A phenylalanine on one helix of the Acinetobacter universal stress protein marked the site studied here, with a leucine, an isoleucine and an arginine close by along the same helix. The binder was an antibody Fv, with a heavy and a light variable domain. All structures and binding effects were evaluated by computation, and none was measured.

The target sequence was: MAYQNILVPVDGSETSLSVVKHAVEFAKAFNSKITVVQVMTLDPYIASEYLAHGQSNMLIERAREFIQSNINVAKDQFAAEGVHVETRLLEGENIAHTLNQAVQDLKIDLVILSSHGRTGLKKIIMGSVAQSLLTELQIPVLVIK

The starting Fv sequences were: VH: QVQLKESGPGLVAPSQSLSITCTVSGFSLTYATVNWVRQPPGKGLEWLGMISSDGDTSYNSALKSRLSISKDNSKSQVFLKMNSLHTDDTARYYCARALNYVFDYWGQGTTLTVSS VL: DIQMTQSPASLSASVGETVTITCRASGNVYNLLAWYQQKQGKSPQLLVYYGKYLADGVPSRFSGSGSGTQYSLKINSLQPEDFGSYYCQHDDGSVSTFGGGTKLEIK

A model of the two together, with the target as the first chain:
Amino acid sequence: MAYQNILVPVDGSETSLSVVKHAVEFAKAFNSKITVVQVMTLDPYIASEYLAHGQSNMLIERAREFIQSNINVAKDQFAAEGVHVETRLLEGENIAHTLNQAVQDLKIDLVILSSHGRTGLKKIIMGSVAQSLLTELQIPVLVIK
Amino acid sequence: QVQLKESGPGLVAPSQSLSITCTVSGFSLTYATVNWVRQPPGKGLEWLGMISSDGDTSYNSALKSRLSISKDNSKSQVFLKMNSLHTDDTARYYCARALNYVFDYWGQGTTLTVSS
Amino acid sequence: DIQMTQSPASLSASVGETVTITCRASGNVYNLLAWYQQKQGKSPQLLVYYGKYLADGVPSRFSGSGSGTQYSLKINSLQPEDFGSYYCQHDDGSVSTFGGGTKLEIK
């Protein structure tokens, strides 16, 4: 019963979406549930301005819409391969910490991600953030190069 | 009210080092990314680098060997250092705040002249 | 890194005309494209973000469009205050790249 709950982080770049074909192979081989996520990095100061003004910061709302569209592109790519996925927009200040929380909340047993893409995903692979994720949860991470 | 203001030496000799300070107000550097951009006289905008809220940096690959960006969160200051100045480094230097892939606030810029 | 090719480099137009500035990326930028206006002697100001959304306070005569590698900024019914320089920009969260700029002169 390995790889039953797979997390697929994306960032909307072509290289981050290349993982879809590999995740489809895992889902078909293991009958896995896939959750596709993207982290929206929130500036807490801007979040506080939003709460104080209601609708005064349309940039935040447009950023949320943009990230949701990236997730929907990935969802459609999975659907074209015959795989239905769950999707989540995750909000947090730190990409690796936010992903770590999602791994716990969704009981993820495999993370599949690209070694390329925007800074957040690169930092997970290249930096101390991968160490934090591995130390806390001790789950497999598959890196697609 | 979000503001950024650059301050620097104005005139520097070739081969010397540049240090420019971006002082911010109306937001905290613990929550925000700051970018450096320069503009030579009569020319376009050139991105130099950035420092994120957690202190990670990224630089223009053509200039990376000469650039260093740092910050002091408690003083609300971001620092740009550039070594081995050339006359081609003469430009107006801006700092700008980034929000989710967009530069929403810019400083007024400070002019650097590199001349013997 | 993504390269941004902006055209034209300069443009003269009369008040009331419609002008279009284009920006081509060397690879797909996934609508992570912004437009900035810079008036003579001033700092750049955000005009359009995510390829098509107007920043707060930007008149509706401005519009952004495009997808993939090709983007445009359109100014309908040009006004005297619209002269200056325009820059496209791609930012991927780590590296930012500006187009070469377009100087818009009003006759």

Residues were numbered sequentially along each chain, not by an antibody convention. In the starting model, heavy CDR-H3 lay against target Ile46, Leu59, Ile60, Ala63 and Arg118, while light CDR-L2 covered target Arg62, Ala63 and Phe66. Each variant was built on and compared with the current lead, initially the starting design.

Heavy p.Ala98Val enlarged a CDR-H3 residue that had no stable contact with the target. The bottom line was that predicted binding was unaffected. The valine did not engage the target either, so its extra methyl groups were apparently accommodated without contributing. The mutation was not retained.

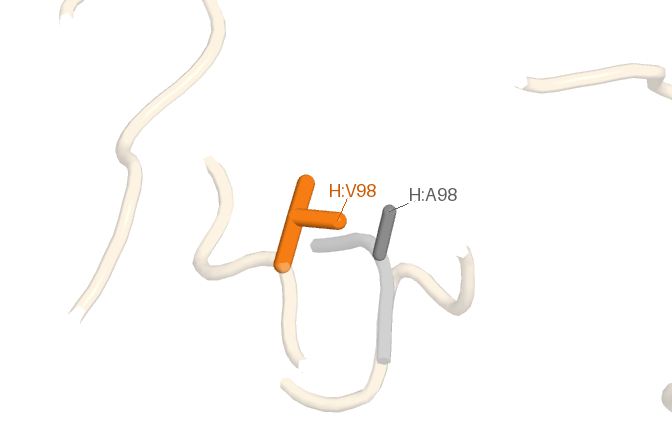
Heavy p.Ala98Val, with no target residue near enough to draw; close-ups show the old side chain in gray, the new one in orange and target residues in blue. Each close-up shows one of several predicted models, with close polar atoms joined by dashes; some don't hold up in repeat predictions, and the text doesn't count them.

Heavy p.Tyr31Asp replaced a CDR-H1 ring that rested on target Asp43, Pro44 and Tyr45. In brief, the predicted result was far worse. No reliable pose was obtained, so the aspartate's contacts could not be described. The mutation plausibly removed a broad packing surface while bringing a negative charge close to target Asp43. The starting design remained the current lead.

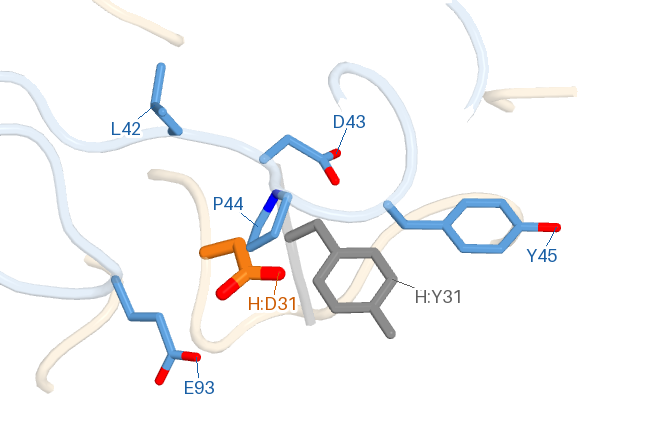
Heavy p.Tyr31Asp beside target Leu42, Asp43, Pro44, Tyr45 and Glu93.

Heavy p.Asn100Leu altered a CDR-H3 residue whose only partner was target Ala63. The variant appeared, in the model, to bind more strongly than the current lead. The leucine kept that contact and also reached target Met40, Leu59 and Ile60. Elsewhere, light Tyr50 gained packing against target Leu59, and light Tyr53 formed a hydrogen bond to target Glu65. A nonpolar patch offers an amide few hydrogen-bonding partners, so a hydrocarbon side chain of similar size probably suited it better. This variant became the current lead.

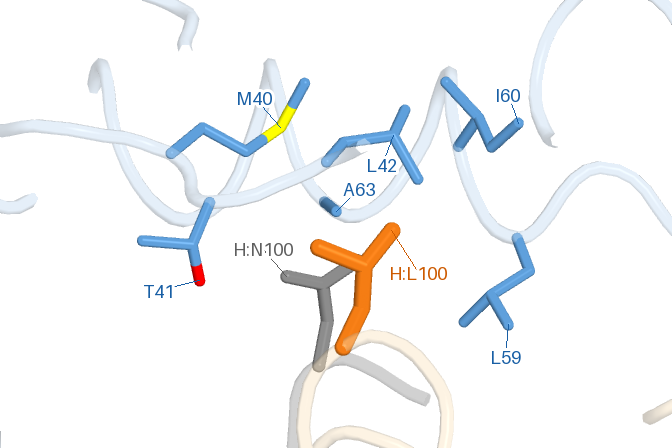
Heavy p.Asn100Leu among target Met40, Thr41, Leu42, Leu59, Ile60 and Ala63.

Heavy p.Phe27Val shortened a CDR-H1 residue with no persistent target contact. The prediction was that it likely left complex formation unaffected. The valine only grazed target Tyr45, and the ring it replaced seemed to have supplied little to the interface. The current lead was unchanged.

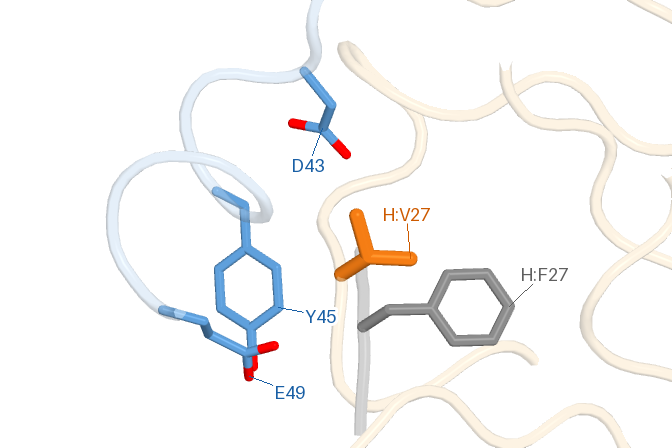
Heavy p.Phe27Val with target Asp43, Tyr45 and Glu49.

Light p.Tyr30Phe removed the hydroxyl from a CDR-L1 residue that lay across target Gly12, Ser13 and Glu14 and hydrogen-bonded to the backbone of the last. The net result was no real change in computed binding. Phenylalanine preserved the packing but not the hydrogen bond. That bond may have been worth little because water can satisfy the same groups in the unbound proteins. Tyrosine was kept.

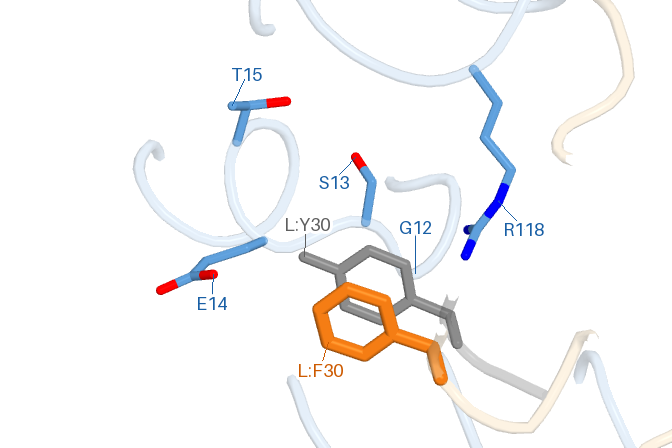
Light p.Tyr30Phe against target Gly12, Ser13, Glu14, Thr15 and Arg118.

Heavy p.Leu100Gly deleted the CDR-H3 side chain that contacted target Met40, Leu59, Ile60 and Ala63. Put briefly, modelled binding was much worse. The variant could not be placed on the target with confidence. Glycine would leave the nonpolar patch uncovered and could also make the loop more flexible, and either effect might have contributed. Leucine stayed in the current lead.

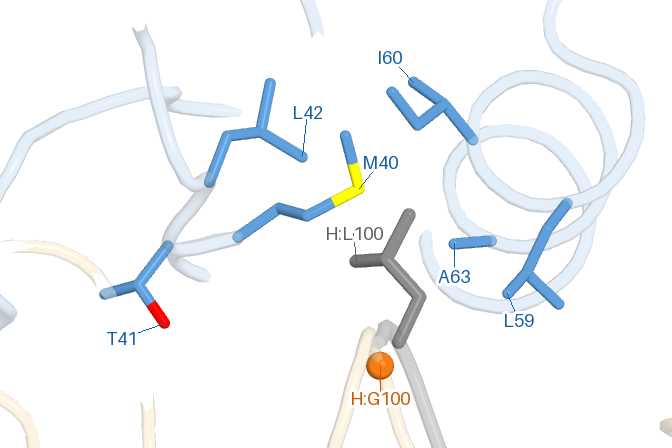
Heavy p.Leu100Gly with target Met40, Thr41, Leu42, Leu59, Ile60 and Ala63.

Light p.Tyr30Trp put a larger ring in place of the tyrosine that covered target Gly12, Ser13 and Glu14 and bonded to the backbone there. This variant was predicted to bind about as strongly as the current lead. Tryptophan contacted target Ser13 and Glu14, but lost target Gly12 and the hydrogen bond. Together with the phenylalanine result, this suggested a surface that accepted an aromatic ring without demanding an exact fit. The mutation was not carried forward.

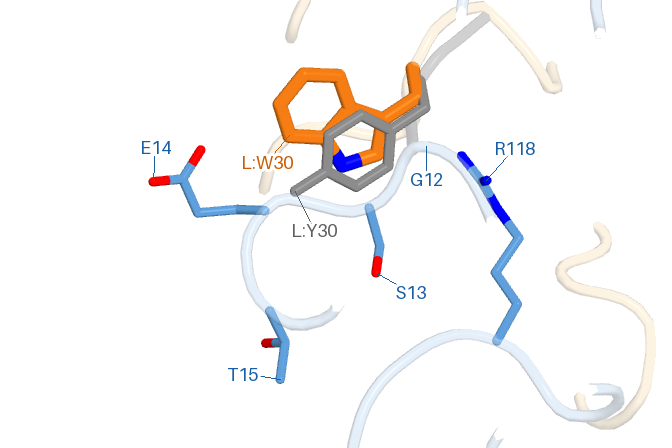
Light p.Tyr30Trp next to target Gly12, Ser13, Glu14, Thr15 and Arg118.

Light p.Asp56Glu lengthened an acidic CDR-L2 residue that brushed target Gln55 and Ser56. According to the model, it likely neither favored nor disfavored complex formation. The glutamate made no lasting contact, consistent with a peripheral position where the same charge at a longer reach mattered little. Aspartate was retained.

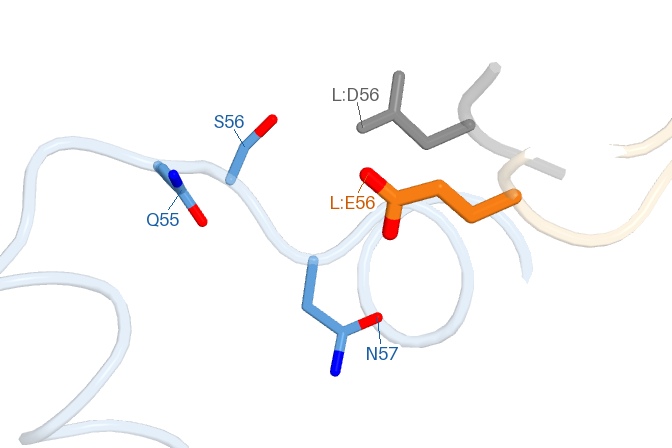
Light p.Asp56Glu near target Gln55, Ser56 and Asn57.

Heavy p.Tyr101Lys changed a CDR-H3 residue that had touched target Arg118 in the starting design but had no stable partner in the current lead. The bottom line was improved predicted binding. The lysine also lacked a stable partner, but the pose shifted. Light Asn31 came to rest on target Phe66, while heavy Tyr31 left target Asp43 and Tyr45, and heavy Leu99 left target Ile46. These contacts did not readily explain the gain, which may have arisen indirectly from the repositioning. The variant became the current lead.

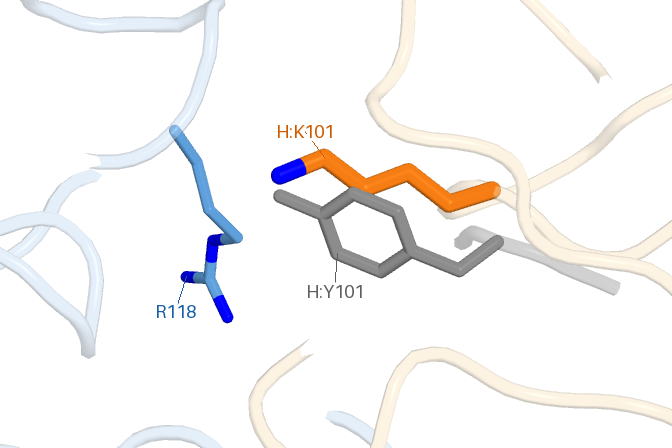
Heavy p.Tyr101Lys alongside target Arg118.

Heavy p.Leu100Asn restored the original residue at a CDR-H3 position where leucine now contacted target Met40, Leu42, Ile60 and Ala63. In short, the computed outcome was far worse. The asparagine touched only target Ala63, and the pose moved, bringing heavy Asp104 against target Leu59. Leucine had thus outperformed asparagine with either tyrosine or lysine at heavy position 101, supporting the inference that covering this patch with a nonpolar side chain mattered. The reversion was discarded.

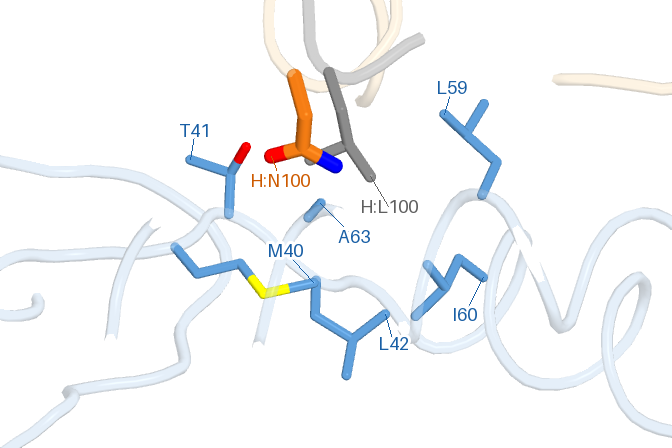
Heavy p.Leu100Asn facing target Met40, Thr41, Leu42, Leu59, Ile60 and Ala63.

Heavy p.Arg97His + light p.Tyr49Phe changed a CDR-H3 arginine that scarcely reached target Tyr50 and a framework tyrosine that lay on target Leu59 and Arg62. The variant seemed, by prediction, to bind more strongly than the current lead. Heavy His97 formed a hydrogen bond to target Tyr50, and light Phe49 kept the packing of its predecessor. Heavy Asp104 gained contact with target Leu59 and light Asp56 with target Met58, whereas light Tyr53 lost its hydrogen bond to target Glu65. The compact histidine may have been better placed to meet the target's tyrosine, and the less polar phenylalanine may have suited the neighboring leucine. Neither mutation was tested alone, so the gain could not be assigned. Both entered the current lead.

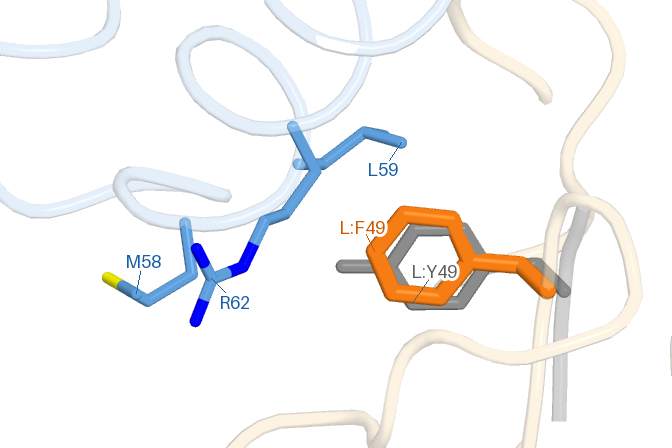
Light p.Tyr49Phe, one of the paired mutations, with target Met58, Leu59 and Arg62.

Light p.Tyr53Leu replaced a CDR-L2 ring that lay against target Arg62. It likely disfavored complex formation, and by a wide predicted margin. The pose shifted, and the leucine met target Phe66 instead. Heavy Leu100 gained target Leu59, and heavy Lys101 reached target Thr41 and Glu93. However, heavy Val102 lost target Leu59, light Tyr30 lost target Ser13, and light Leu32 lost target Phe66. An aromatic face can pair with arginine through stacking and cation–π attraction, which leucine cannot reproduce, so the ring may have helped hold the binder in register. Tyrosine was kept.

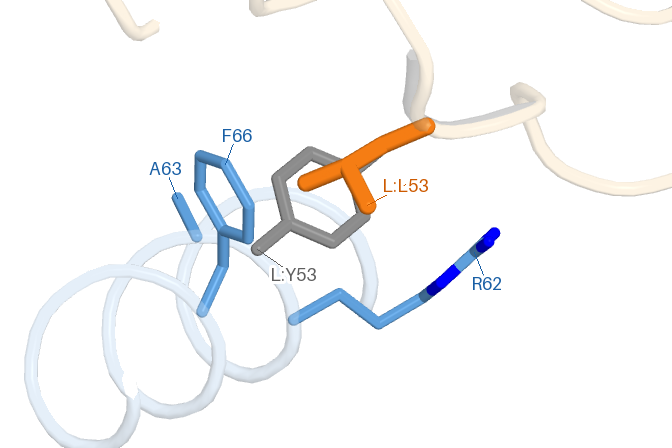
Light p.Tyr53Leu with target Arg62, Ala63 and Phe66, the previous binder superposed on the new pose.

Light p.Asn28Ala trimmed a CDR-L1 residue that made no regular contact with the target. The upshot was essentially unaltered binding in the model. Alanine likewise made none, although heavy Tyr31 picked up a contact with target Tyr50. The amide appeared dispensable, and the current lead stood.

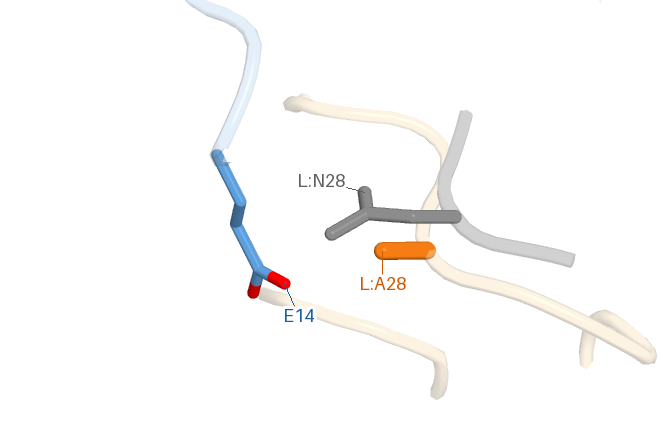
Light p.Asn28Ala near target Glu14.

Heavy p.Phe27Gly removed a CDR-H1 ring that by then lightly touched target Tyr50. In a word, the predicted effect was neutral. Glycine had no consistent target contact. As with valine, this suggested that the position added little to the interface, though it did not establish whether the antibody's own fold would tolerate the loss. The mutation was not adopted.

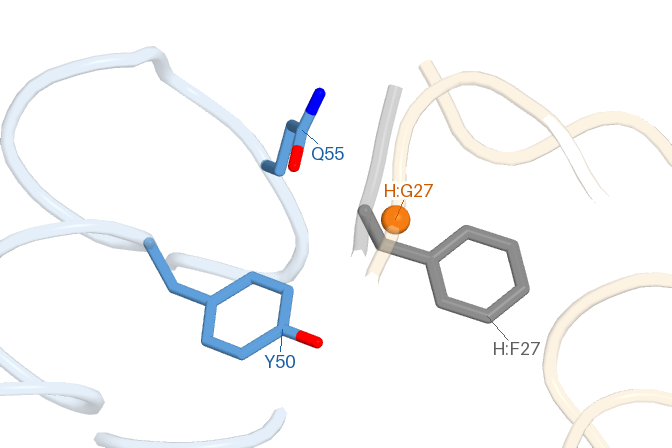
Heavy p.Phe27Gly with target Tyr50 and Gln55.

Light p.Asn28Pro + light p.Tyr50Ile combined a mutation at a CDR-L1 position without stable contacts and another at a CDR-L2 ring spanning target Arg62, Ala63 and Phe66. The variant was predicted to bind much less strongly than the current lead. The proline stayed clear of the target, while the isoleucine retained target Ala63 and Phe66 but lost target Arg62. Light Leu32 also lost target Phe66, although light Tyr53 touched target Glu65 and light Asp92 gained a backbone hydrogen bond with target Lys123. Removing a ring from the arginine was a plausible cause. However, proline restricts the backbone in a way that the tolerated alanine does not, so neither mutation could be singled out. Both were discarded.

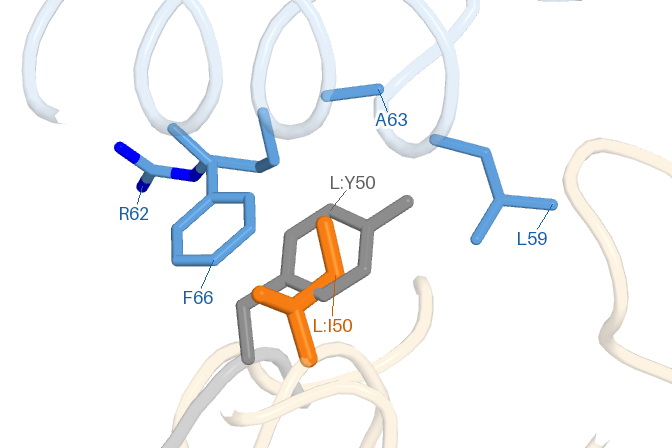
Light p.Tyr50Ile, one of the paired mutations, with target Leu59, Arg62, Ala63 and Phe66.

The best design overall carried heavy p.Arg97His + p.Asn100Leu + p.Tyr101Lys and light p.Tyr49Phe. Its predicted binding was far better than that of the starting design, and its modelled interface was of moderate confidence.

Its sequences were: VH: QVQLKESGPGLVAPSQSLSITCTVSGFSLTYATVNWVRQPPGKGLEWLGMISSDGDTSYNSALKSRLSISKDNSKSQVFLKMNSLHTDDTARYYCAHALLKVFDYWGQGTTLTVSS VL: DIQMTQSPASLSASVGETVTITCRASGNVYNLLAWYQQKQGKSPQLLVFYGKYLADGVPSRFSGSGSGTQYSLKINSLQPEDFGSYYCQHDDGSVSTFGGGTKLEIK

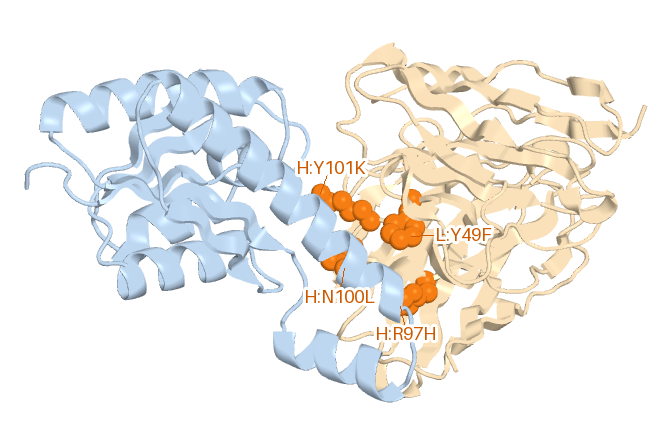
The complete final complex, with the target in pale blue, the binder in pale orange and side chains differing from the start as orange spheres.

Taken together, the predictions favored nonpolar coverage of the target surface formed by Met40, Leu42, Leu59, Ile60 and Ala63. Leucine at heavy position 100 was the best-supported feature, with heavy Leu99 and Val102 packing nearby. They also favored aromatic rings around target Arg62, supplied by light Phe49, Tyr50 and Tyr53, with the most direct evidence for the last. Target Phe66 was covered by light Asn31, Leu32 and Tyr50. Lysine was preferred to tyrosine at heavy position 101 for unclear reasons, and heavy His97, hydrogen-bonded to target Tyr50, was supported only jointly with light Phe49. Light position 30 accepted each aromatic residue tried, and the single mutations at heavy positions 27 and 98 and light positions 28 and 56 made little difference. The predictions argued against glycine or asparagine at heavy position 100, aspartate in place of heavy Tyr31, leucine in place of light Tyr53, and the combination of light Pro28 with light Ile50.